# Designing a minibinder against a CheX-like domain

How can one small protein complement a surface that is greasy in some places and charged in others? The site considered here is mostly helical, and it sets leucines and isoleucines among glutamates, arginines and an asparagine. Covering hydrocarbon is generally favorable, but polar groups that lose their water need new partners.

The target is a chemotaxis phosphatase CheX-like domain-containing protein from a Planctomycetota bacterium, and the binder has 69 residues. Every structure and every effect on binding described here is a computer prediction rather than a measurement.

Target: MPEPTPDSKNVLHPDATMLARITIDALERTAFVLADPADDPQALPPISTTASIDYSGPCNGGIDLVASAGFGRNLAASLLGCEPSEVSDSTAAEAVRELANIVGGSMILELGGTNCCYSLGLPRTSASPRKNLVESCVLNAEGERLEVHVIAA

Starting binder: SKEKLIEALEELKPELNPESKKKAEEAIEEVKSKPESELPYGNFFFSDKDGENVLLQYSFKFGRIEILR

Computed backbone of the complex, before any changes:
Amino acid sequence: MPEPTPDSKNVLHPDATMLARITIDALERTAFVLADPADDPQALPPISTTASIDYSGPCNGGIDLVASAGFGRNLAASLLGCEPSEVSDSTAAEAVRELANIVGGSMILELGGTNCCYSLGLPRTSASPRKNLVESCVLNAEGERLEVHVIAA
Amino acid sequence: SKEKLIEALEELKPELNPESKKKAEEAIEEVKSKPESELPYGNFFFSDKDGENVLLQYSFKFGRIEILR
């Protein structure tokens, strides 16, 4: 089996394990949402919302968060301290954009070198997931779907 | 609120390297000069005096200000 290269400074993008860990930690830290890598992704609800964010620096790229409708409502409800039934579609999309900011920031911090050489753009809602992904993971977030895609520059 | 974001930036400044301290001062002035609707969320990437990365993230819509190391 090939050995991992744990201290490589030439990582051009995160791998699926890093992506999953960062996102799971972010969900628990910021919203008290528990998530695990999906055992059966086909059993999870379909995607509904895509939030996209881009980064630049030593390497360029992006992240797509691709979520089920229920994920977006649950996330927004947790962040706002309200019930999911009170969450509008617009507010749910805003919450998924906020998660993209959180995940993107954490990922860049882990990938980054010294002296803050990365920048992170503003998150946006996209009509569909971008096709040029290089890594991805699918998470089961308390029965809802969240996919995390790393997008090539 | 803007006041809390400015306070977080001011509290962070003393541990930053000179280049990052200048960036934080510029960010404080920008936050003071603009309404929250023009700066609803963002990220500030800094380096401390030891060269370690420091990230400040904020969202006014979700009331979040967080410093990550």

Each design mutates the running best, initially the starting binder, and is compared with it. Target residues are labelled as such; all others belong to the binder.

## 1. Gln57→Tyr

Gln57, on strand 2, rests against target Asn101 and hydrogen-bonds to its backbone. Is the effect of Gln57→Tyr on affinity positive, negative or null?

Result: Null, by prediction, so Gln57 stays. Tyrosine hydrogen-bonds to target Glu98 and touches target Asn101 and Ile102, while Arg64 loses its contacts with target Glu98 and Ile102. These changes may cancel out.

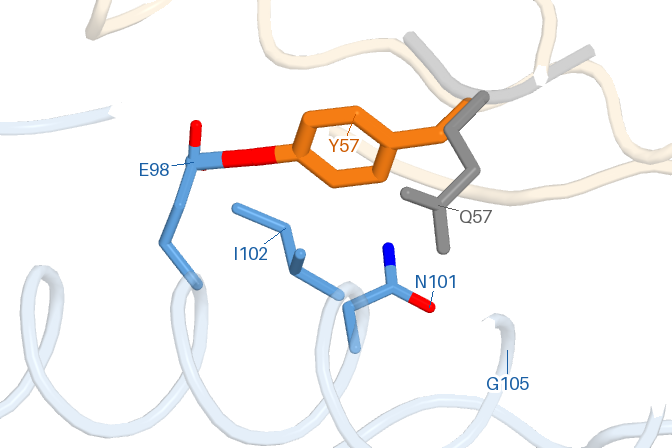
Gln57→Tyr, with the old side chain gray, the new one orange, and target Glu98, Asn101, Ile102 and Gly105 blue. The close-ups each come from a single predicted structure, whose polar contacts are dashed; the description keeps to bonds found in a majority of the models.

## 2. Asn17→Tyr and Arg64→Lys

Loop residue Asn17 grazes target Asn115. Arg64, on strand 3, forms a salt bridge with target Glu98, leans on target Ile102 and lies near target Arg29. Suppose we introduce both mutations: what happens to binding?

Result: Predicted binding decreases, and the pair is dropped. Tyr17 finds no lasting contact, and Lys64 touches only target Thr30. The missing salt bridge is a plausible cause, though the mutations are not separated here.

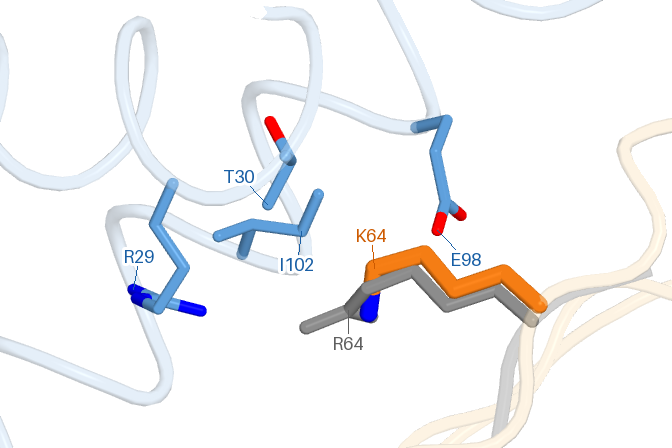
Arg64→Lys beside target Arg29, Thr30, Glu98 and Ile102.

## 3. Glu66→Arg

Glu66, on strand 3, forms a salt bridge with target Arg29. Does Glu66→Arg weaken or strengthen binding?

Result: It weakens modelled binding, so Glu66 stays. Arg66 reaches target Thr30 but places a positive charge near target Arg29, probably turning attraction into repulsion. Arg64 also loses its salt bridge.

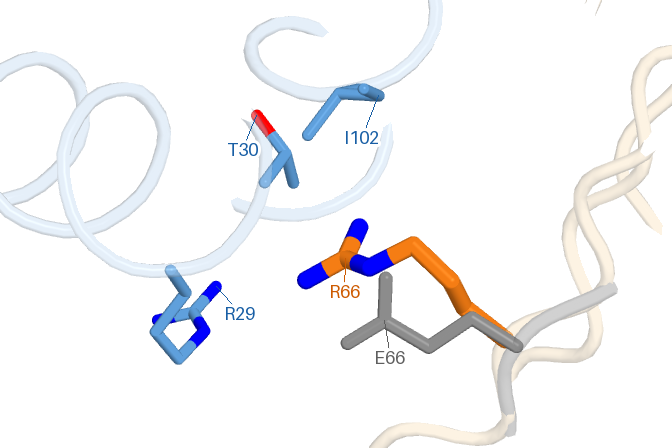
Glu66→Arg with target Arg29, Thr30 and Ile102.

## 4. Arg69→Val

Arg69, at the binder's C-terminus, only brushes target Leu109. Does the Arg69→Val variant hold the target more tightly?

Result: Seemingly not; its predicted grip stays similar, and Arg69 remains. Valine makes equally little contact, so its hydrophobicity probably goes unused.

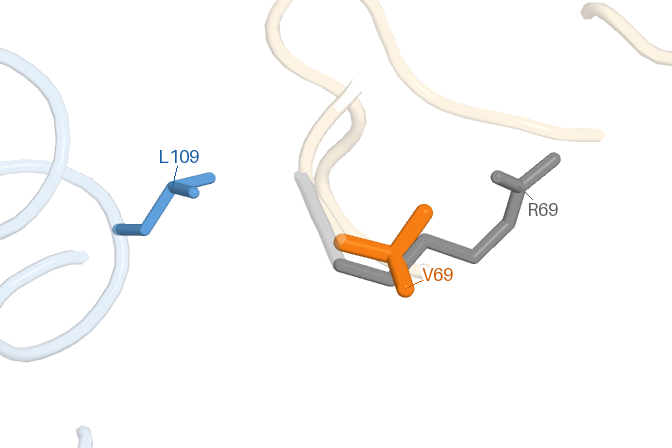
Arg69→Val near target Leu109.

## 5. Arg69→Phe

This mutation puts an aromatic ring at the same position, on the fringe of target Leu109. True or false: Arg69→Phe would cost some binding.

Result: False; computed binding is retained, and the running best is unchanged. The ring also just skims target Leu109, suggesting that this position contributes little.

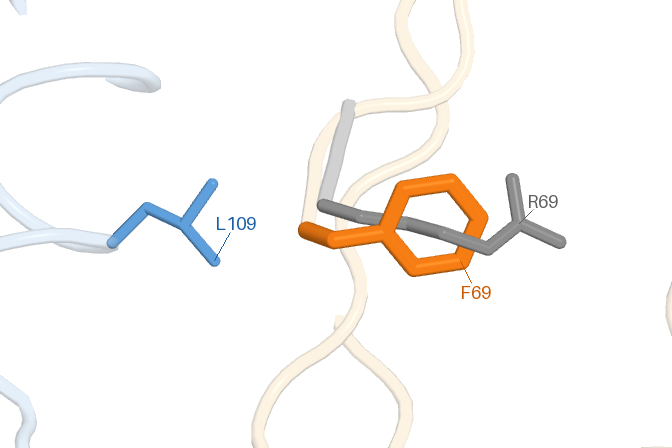
Arg69→Phe near target Leu109.

## 6. Leu55→Lys and Arg64→Phe

Leu55, on strand 2, covers target Gly105 and Leu109, while Arg64 engages target Glu98 and Ile102. Relative to the running best, is this double mutant a tighter or a looser binder?

Result: Far looser, by prediction, and it is discarded. The binder cannot be placed reliably, so its new contacts are unknown. Putting a charge on a hydrophobic patch and removing a salt bridge could both contribute.

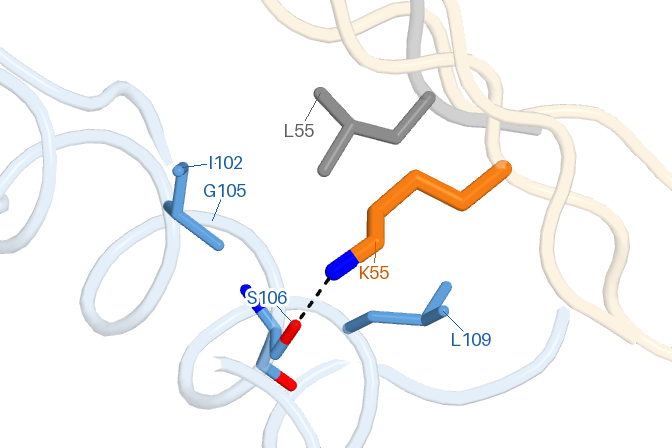
Leu55→Lys with target Ile102, Gly105, Ser106 and Leu109.

## 7. Lys61→Tyr and Arg64→Trp

Loop residue Lys61 pairs with target Glu94, as Arg64 does with target Glu98. Is the effect of these two aromatic replacements on affinity positive, negative or null?

Result: Negative in the model, so neither is kept. Tyr61 hydrogen-bonds to target Thr91 and touches target Glu94, while Trp64 lies against target Thr30 and Ile102. These contacts apparently cannot replace two salt bridges.

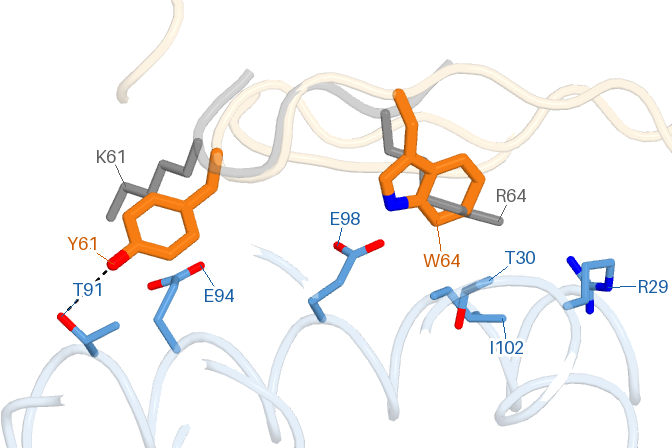
Lys61→Tyr and Arg64→Trp with target Thr30, Thr91, Glu94, Glu98 and Ile102.

## 8. Tyr41→Gln and Tyr58→Phe

Tyr41, on strand 1, sits against target Leu122 and Pro123. Tyr58, on strand 2, scarcely reaches target Asn101. If we introduce both mutations, what happens to binding?

Result: Predicted binding increases, and this becomes the running best. Gln41 hydrogen-bonds to target Glu98 and contacts target Asn101 and Pro123, while Phe58 stays peripheral. Phe45 gains contact with target Gly105, and Gln57 with target Ile102. The new hydrogen bond may help, but neither mutation can be credited alone.

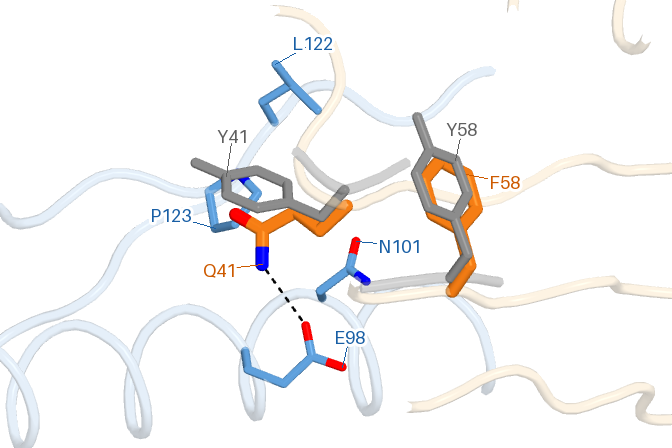
Tyr41→Gln and Tyr58→Phe with target Glu98, Asn101, Leu122 and Pro123.

## 9. Phe58→Asp and Phe62→Met

Phe58 grazes target Asn101, while loop residue Phe62 nestles among target Leu79, Leu80, Glu94, Ala95 and Glu98. Do these mutations weaken or strengthen binding?

Result: They greatly weaken computed binding and are dropped. Met62 keeps the same neighbors, Asp58 has no stable contact, and Gln41 loses its hydrogen bond. Aspartate suits strands poorly and may unsettle the sheet, although methionine could share the blame.

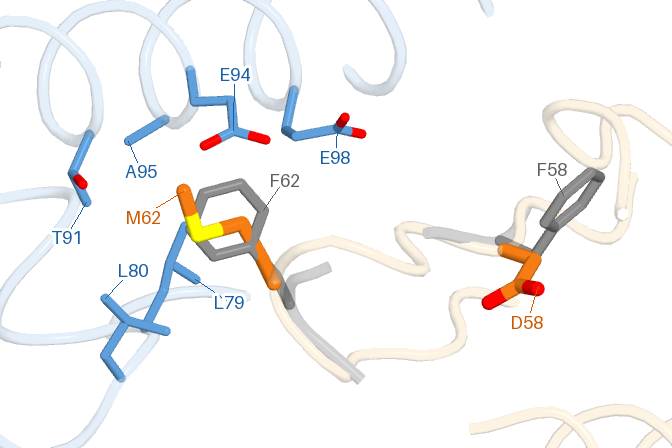
Phe58→Asp and Phe62→Met with target Leu79, Leu80, Glu94, Ala95 and Glu98.

## 10. Phe62→Tyr and Leu68→Asn

Phe62 occupies that same patch, and Leu68, on strand 3, now rests on target Arg29. Does a variant that is more polar at both positions hold on more tightly?

Result: Seemingly not; its modelled grip loosens, and it is set aside. Tyr62 loses target Glu94 and Ala95, Asn68 hardly reaches the target, and Gln41 and Phe45 shed contacts. Poorer packing at either mutated position could explain the decline.

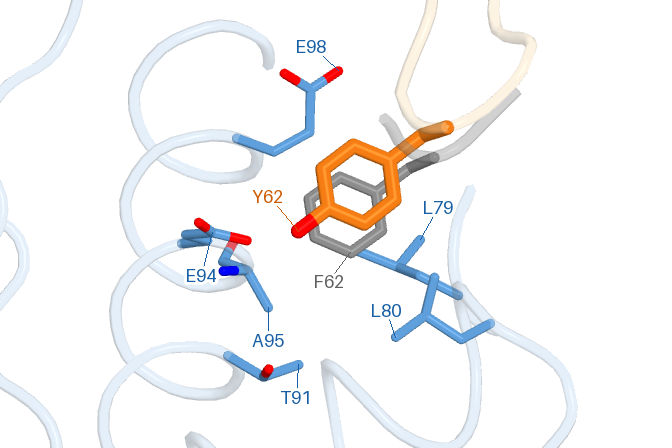
Phe62→Tyr among target Leu79, Leu80, Glu94, Ala95 and Glu98.

## 11. Asn43→Leu

Asn43, on strand 1, hydrogen-bonds to both the backbone and side chain of target Asn101 and touches target Leu120. True or false: Asn43→Leu would cost some binding.

Result: True; the predicted loss is large, so Asn43 stays. Leucine contacts target Ile108 and Leu120, but its side chain cannot hydrogen-bond. Since the two residues are similar in size, the missing amide is the likely cause.

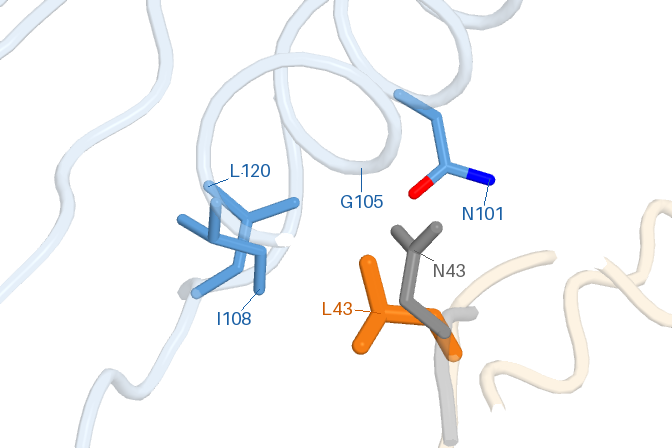
Asn43→Leu with target Asn101, Gly105, Ile108 and Leu120.

## 12. Asn43→Arg and Lys61→Asn

Asn43 bonds to target Asn101, and Lys61 forms a salt bridge with target Glu94. Relative to the running best, is this double mutant tighter or looser?

Result: Looser, as modelled, and it is not kept. Arg43 hydrogen-bonds to target Asn101 and the backbone of target Leu120 and Gly121, while Asn61 makes little contact. Both position 43 and Gln57 lose their bonds to the backbone of target Asn101. Those losses, the broken salt bridge or both may outweigh the gains.

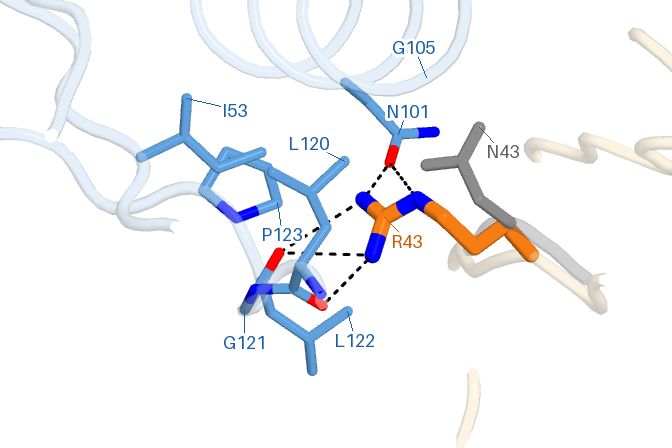
Asn43→Arg with target Asn101, Leu120, Gly121 and their neighbors.

## 13. Leu68→Ile

Leu68 lies against target Arg29, and isoleucine offers the same atoms branched differently. Is the effect of Leu68→Ile on affinity positive, negative or null?

Result: Positive, by prediction, and Ile68 joins the running best. It settles against target Leu109, probably a better partner for hydrocarbon than a charged arginine.

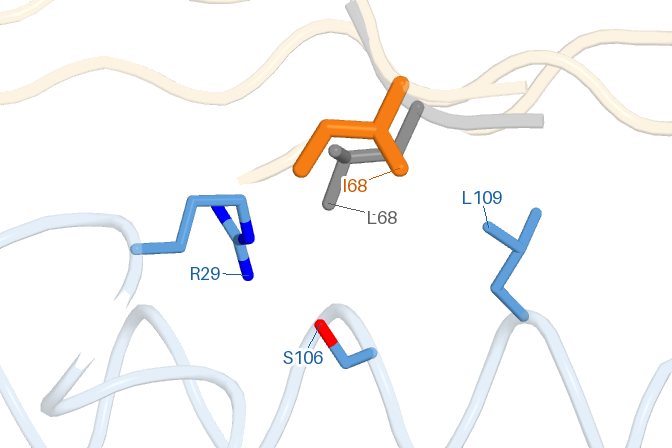
Leu68→Ile with target Arg29, Ser106 and Leu109.

## 14. Phe58→Tyr

In the running best, the backbone of Phe58 hydrogen-bonds to target Asn101. Suppose we restore the original tyrosine: what happens to binding?

Result: Computed binding decreases sharply, so Phe58 stays. Tyr58 merely brushes target Glu98 and Asn101, the backbone bond disappears, and Gln41, Asn43 and Gln57 each lose a contact. The added hydroxyl may alter how the sheet sits, which suggests that Phe58 contributes to the gain in design 8.

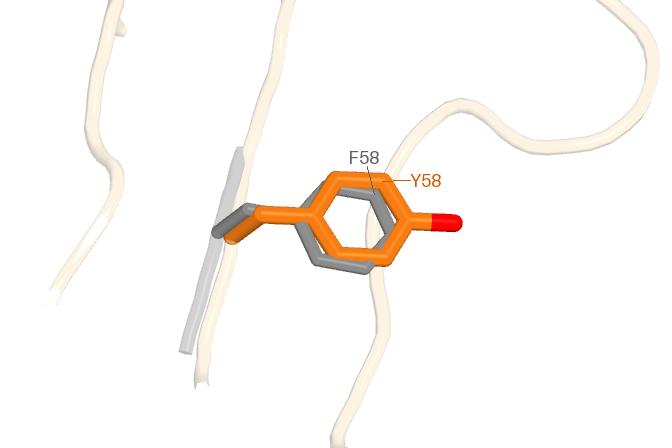
Phe58→Tyr, with no target residue close enough to be drawn.

## 15. Asn43→Leu

With Ile68 in place, Asn43 still bonds to target Asn101 and touches target Leu120. Does Asn43→Leu weaken or strengthen binding in this setting?

Result: It again weakens predicted binding severely and is rejected. Leu43 contacts only target Leu120, and Gln41 and Phe45 lose packing. The repeat supports the inference that this position needs hydrogen bonds.

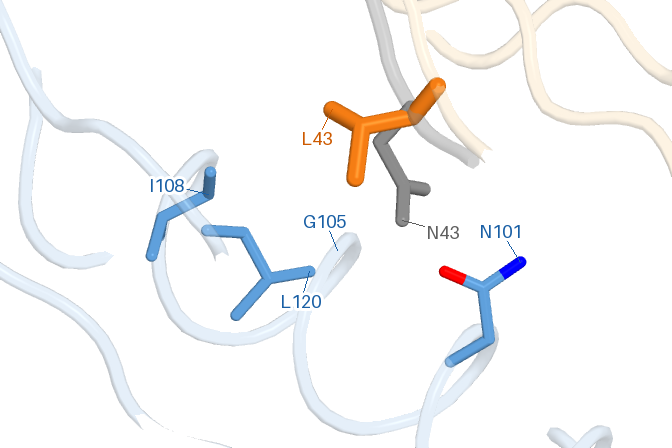
Asn43→Leu beside target Asn101, Gly105, Ile108 and Leu120.

## 16. Arg64→Lys

Arg64 still pairs with target Glu98 and leans on target Ile102. Does Arg64→Lys, now on its own, give a tighter hold?

Result: Seemingly not; the modelled grip loosens, so Arg64 stays. Lysine loses both contacts yet remains near the like charge of target Arg29. Arginine's longer reach and broad guanidinium group appear to matter beyond charge alone.

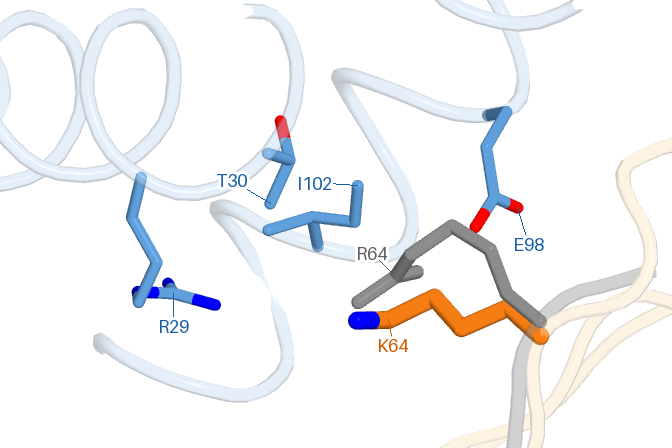
Arg64→Lys with target Arg29, Thr30, Glu98 and Ile102.

## 17. Leu55→Ala

Leu55 presses against target Gly105 and Leu109. True or false: trimming it to alanine would cost some binding.

Result: False; predicted binding improves, and Ala55 is carried forward. Alanine still touches target Leu109, which gains contact with Phe45 but loses it with Asn53. A smaller side chain may let the sheet fit the helix more comfortably, though the contacts alone do not explain the gain.

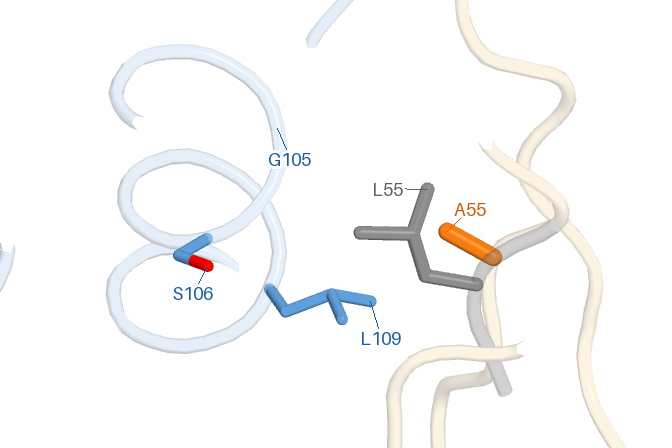
Leu55→Ala with target Gly105, Ser106 and Leu109.

## 18. Arg64→Gln

Arg64 engages target Glu98 and Ile102 but sits near positively charged target Arg29. Relative to the running best, is the neutral Arg64→Gln variant tighter or looser?

Result: Looser, by prediction, so arginine remains. Glutamine only skims target Thr30, Leu79, Glu98 and Ile102. Any relief from repulsion seems worth less than the salt bridge and packing.

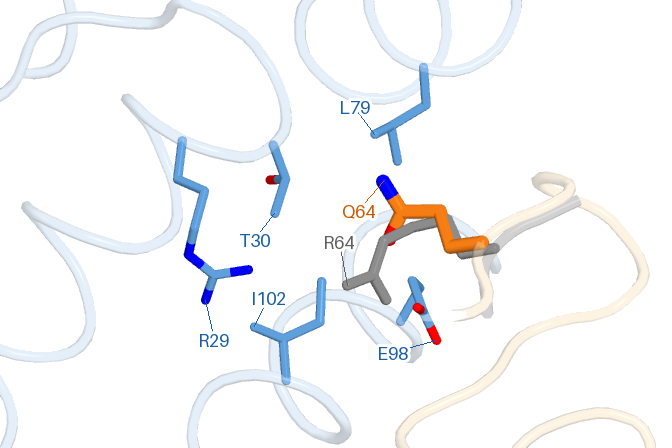
Arg64→Gln with target Arg29, Thr30, Leu79, Glu98 and Ile102.

## 19. Ser59→Ala

Ser59, on strand 2, rests against target Glu98. Is the effect of Ser59→Ala on affinity positive, negative or null?

Result: Negative in the model, so Ser59 stays. Alanine touches the same residue, leaving the loss unexplained by contacts. A hydroxyl may simply suit the neighboring carboxylate better.

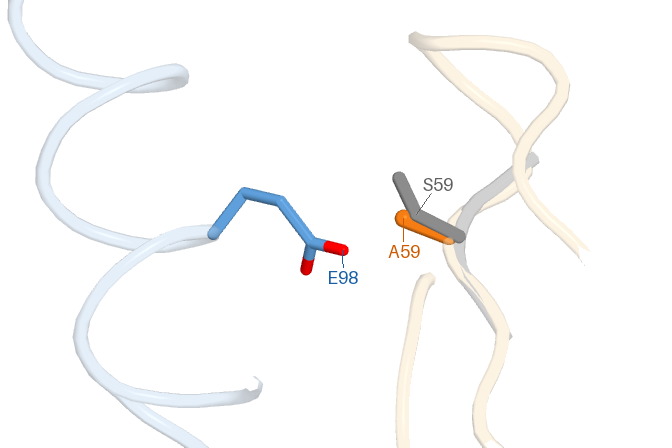
Ser59→Ala beside target Glu98.

## The overall best design

Design 17 is the best overall, carrying Tyr41→Gln, Leu55→Ala, Tyr58→Phe and Leu68→Ile. It is predicted to bind far better than the starting binder, and its interface is modelled with confidence.

Final binder: SKEKLIEALEELKPELNPESKKKAEEAIEEVKSKPESELPQGNFFFSDKDGENVALQFSFKFGRIEIIR

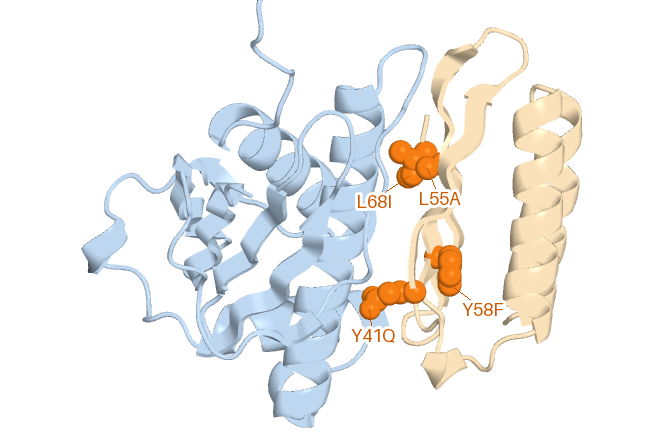
The final complex, with the target pale blue, the binder pale orange and the side chains that differ from the start as orange spheres.

## What this target wants from a binder

At the polar center, the predictions favor amides: Asn43 bonding to target Asn101, Gln41 to target Glu98, and Gln57 to the backbone of target Asn101 and Ile102. Tyrosine is tolerated at 57 in the starting binder. Nearby, phenylalanine is strongly preferred to tyrosine at 58, and serine is preferred to alanine at 59.

Around this center, they favor complementary charges: Arg64 for target Glu98, Glu66 for target Arg29, and probably Lys61 for target Glu94, although Lys61 is never mutated alone.

On the hydrophobic patches, fit seems to count for more than bulk. Small Ala55 and branched Ile68 share target Leu109 with Phe45, which is never varied, while Phe62 covers target Leu79 and Leu80. Position 69 appears indifferent.

The predictions argue against leucine at 43, lysine or glutamine at 64, and a positive charge at 66. Lysine at 55, aspartate at 58, aromatics at 64 and more polar residues at 62 or 68 are also suspect, though that evidence comes only from paired mutations.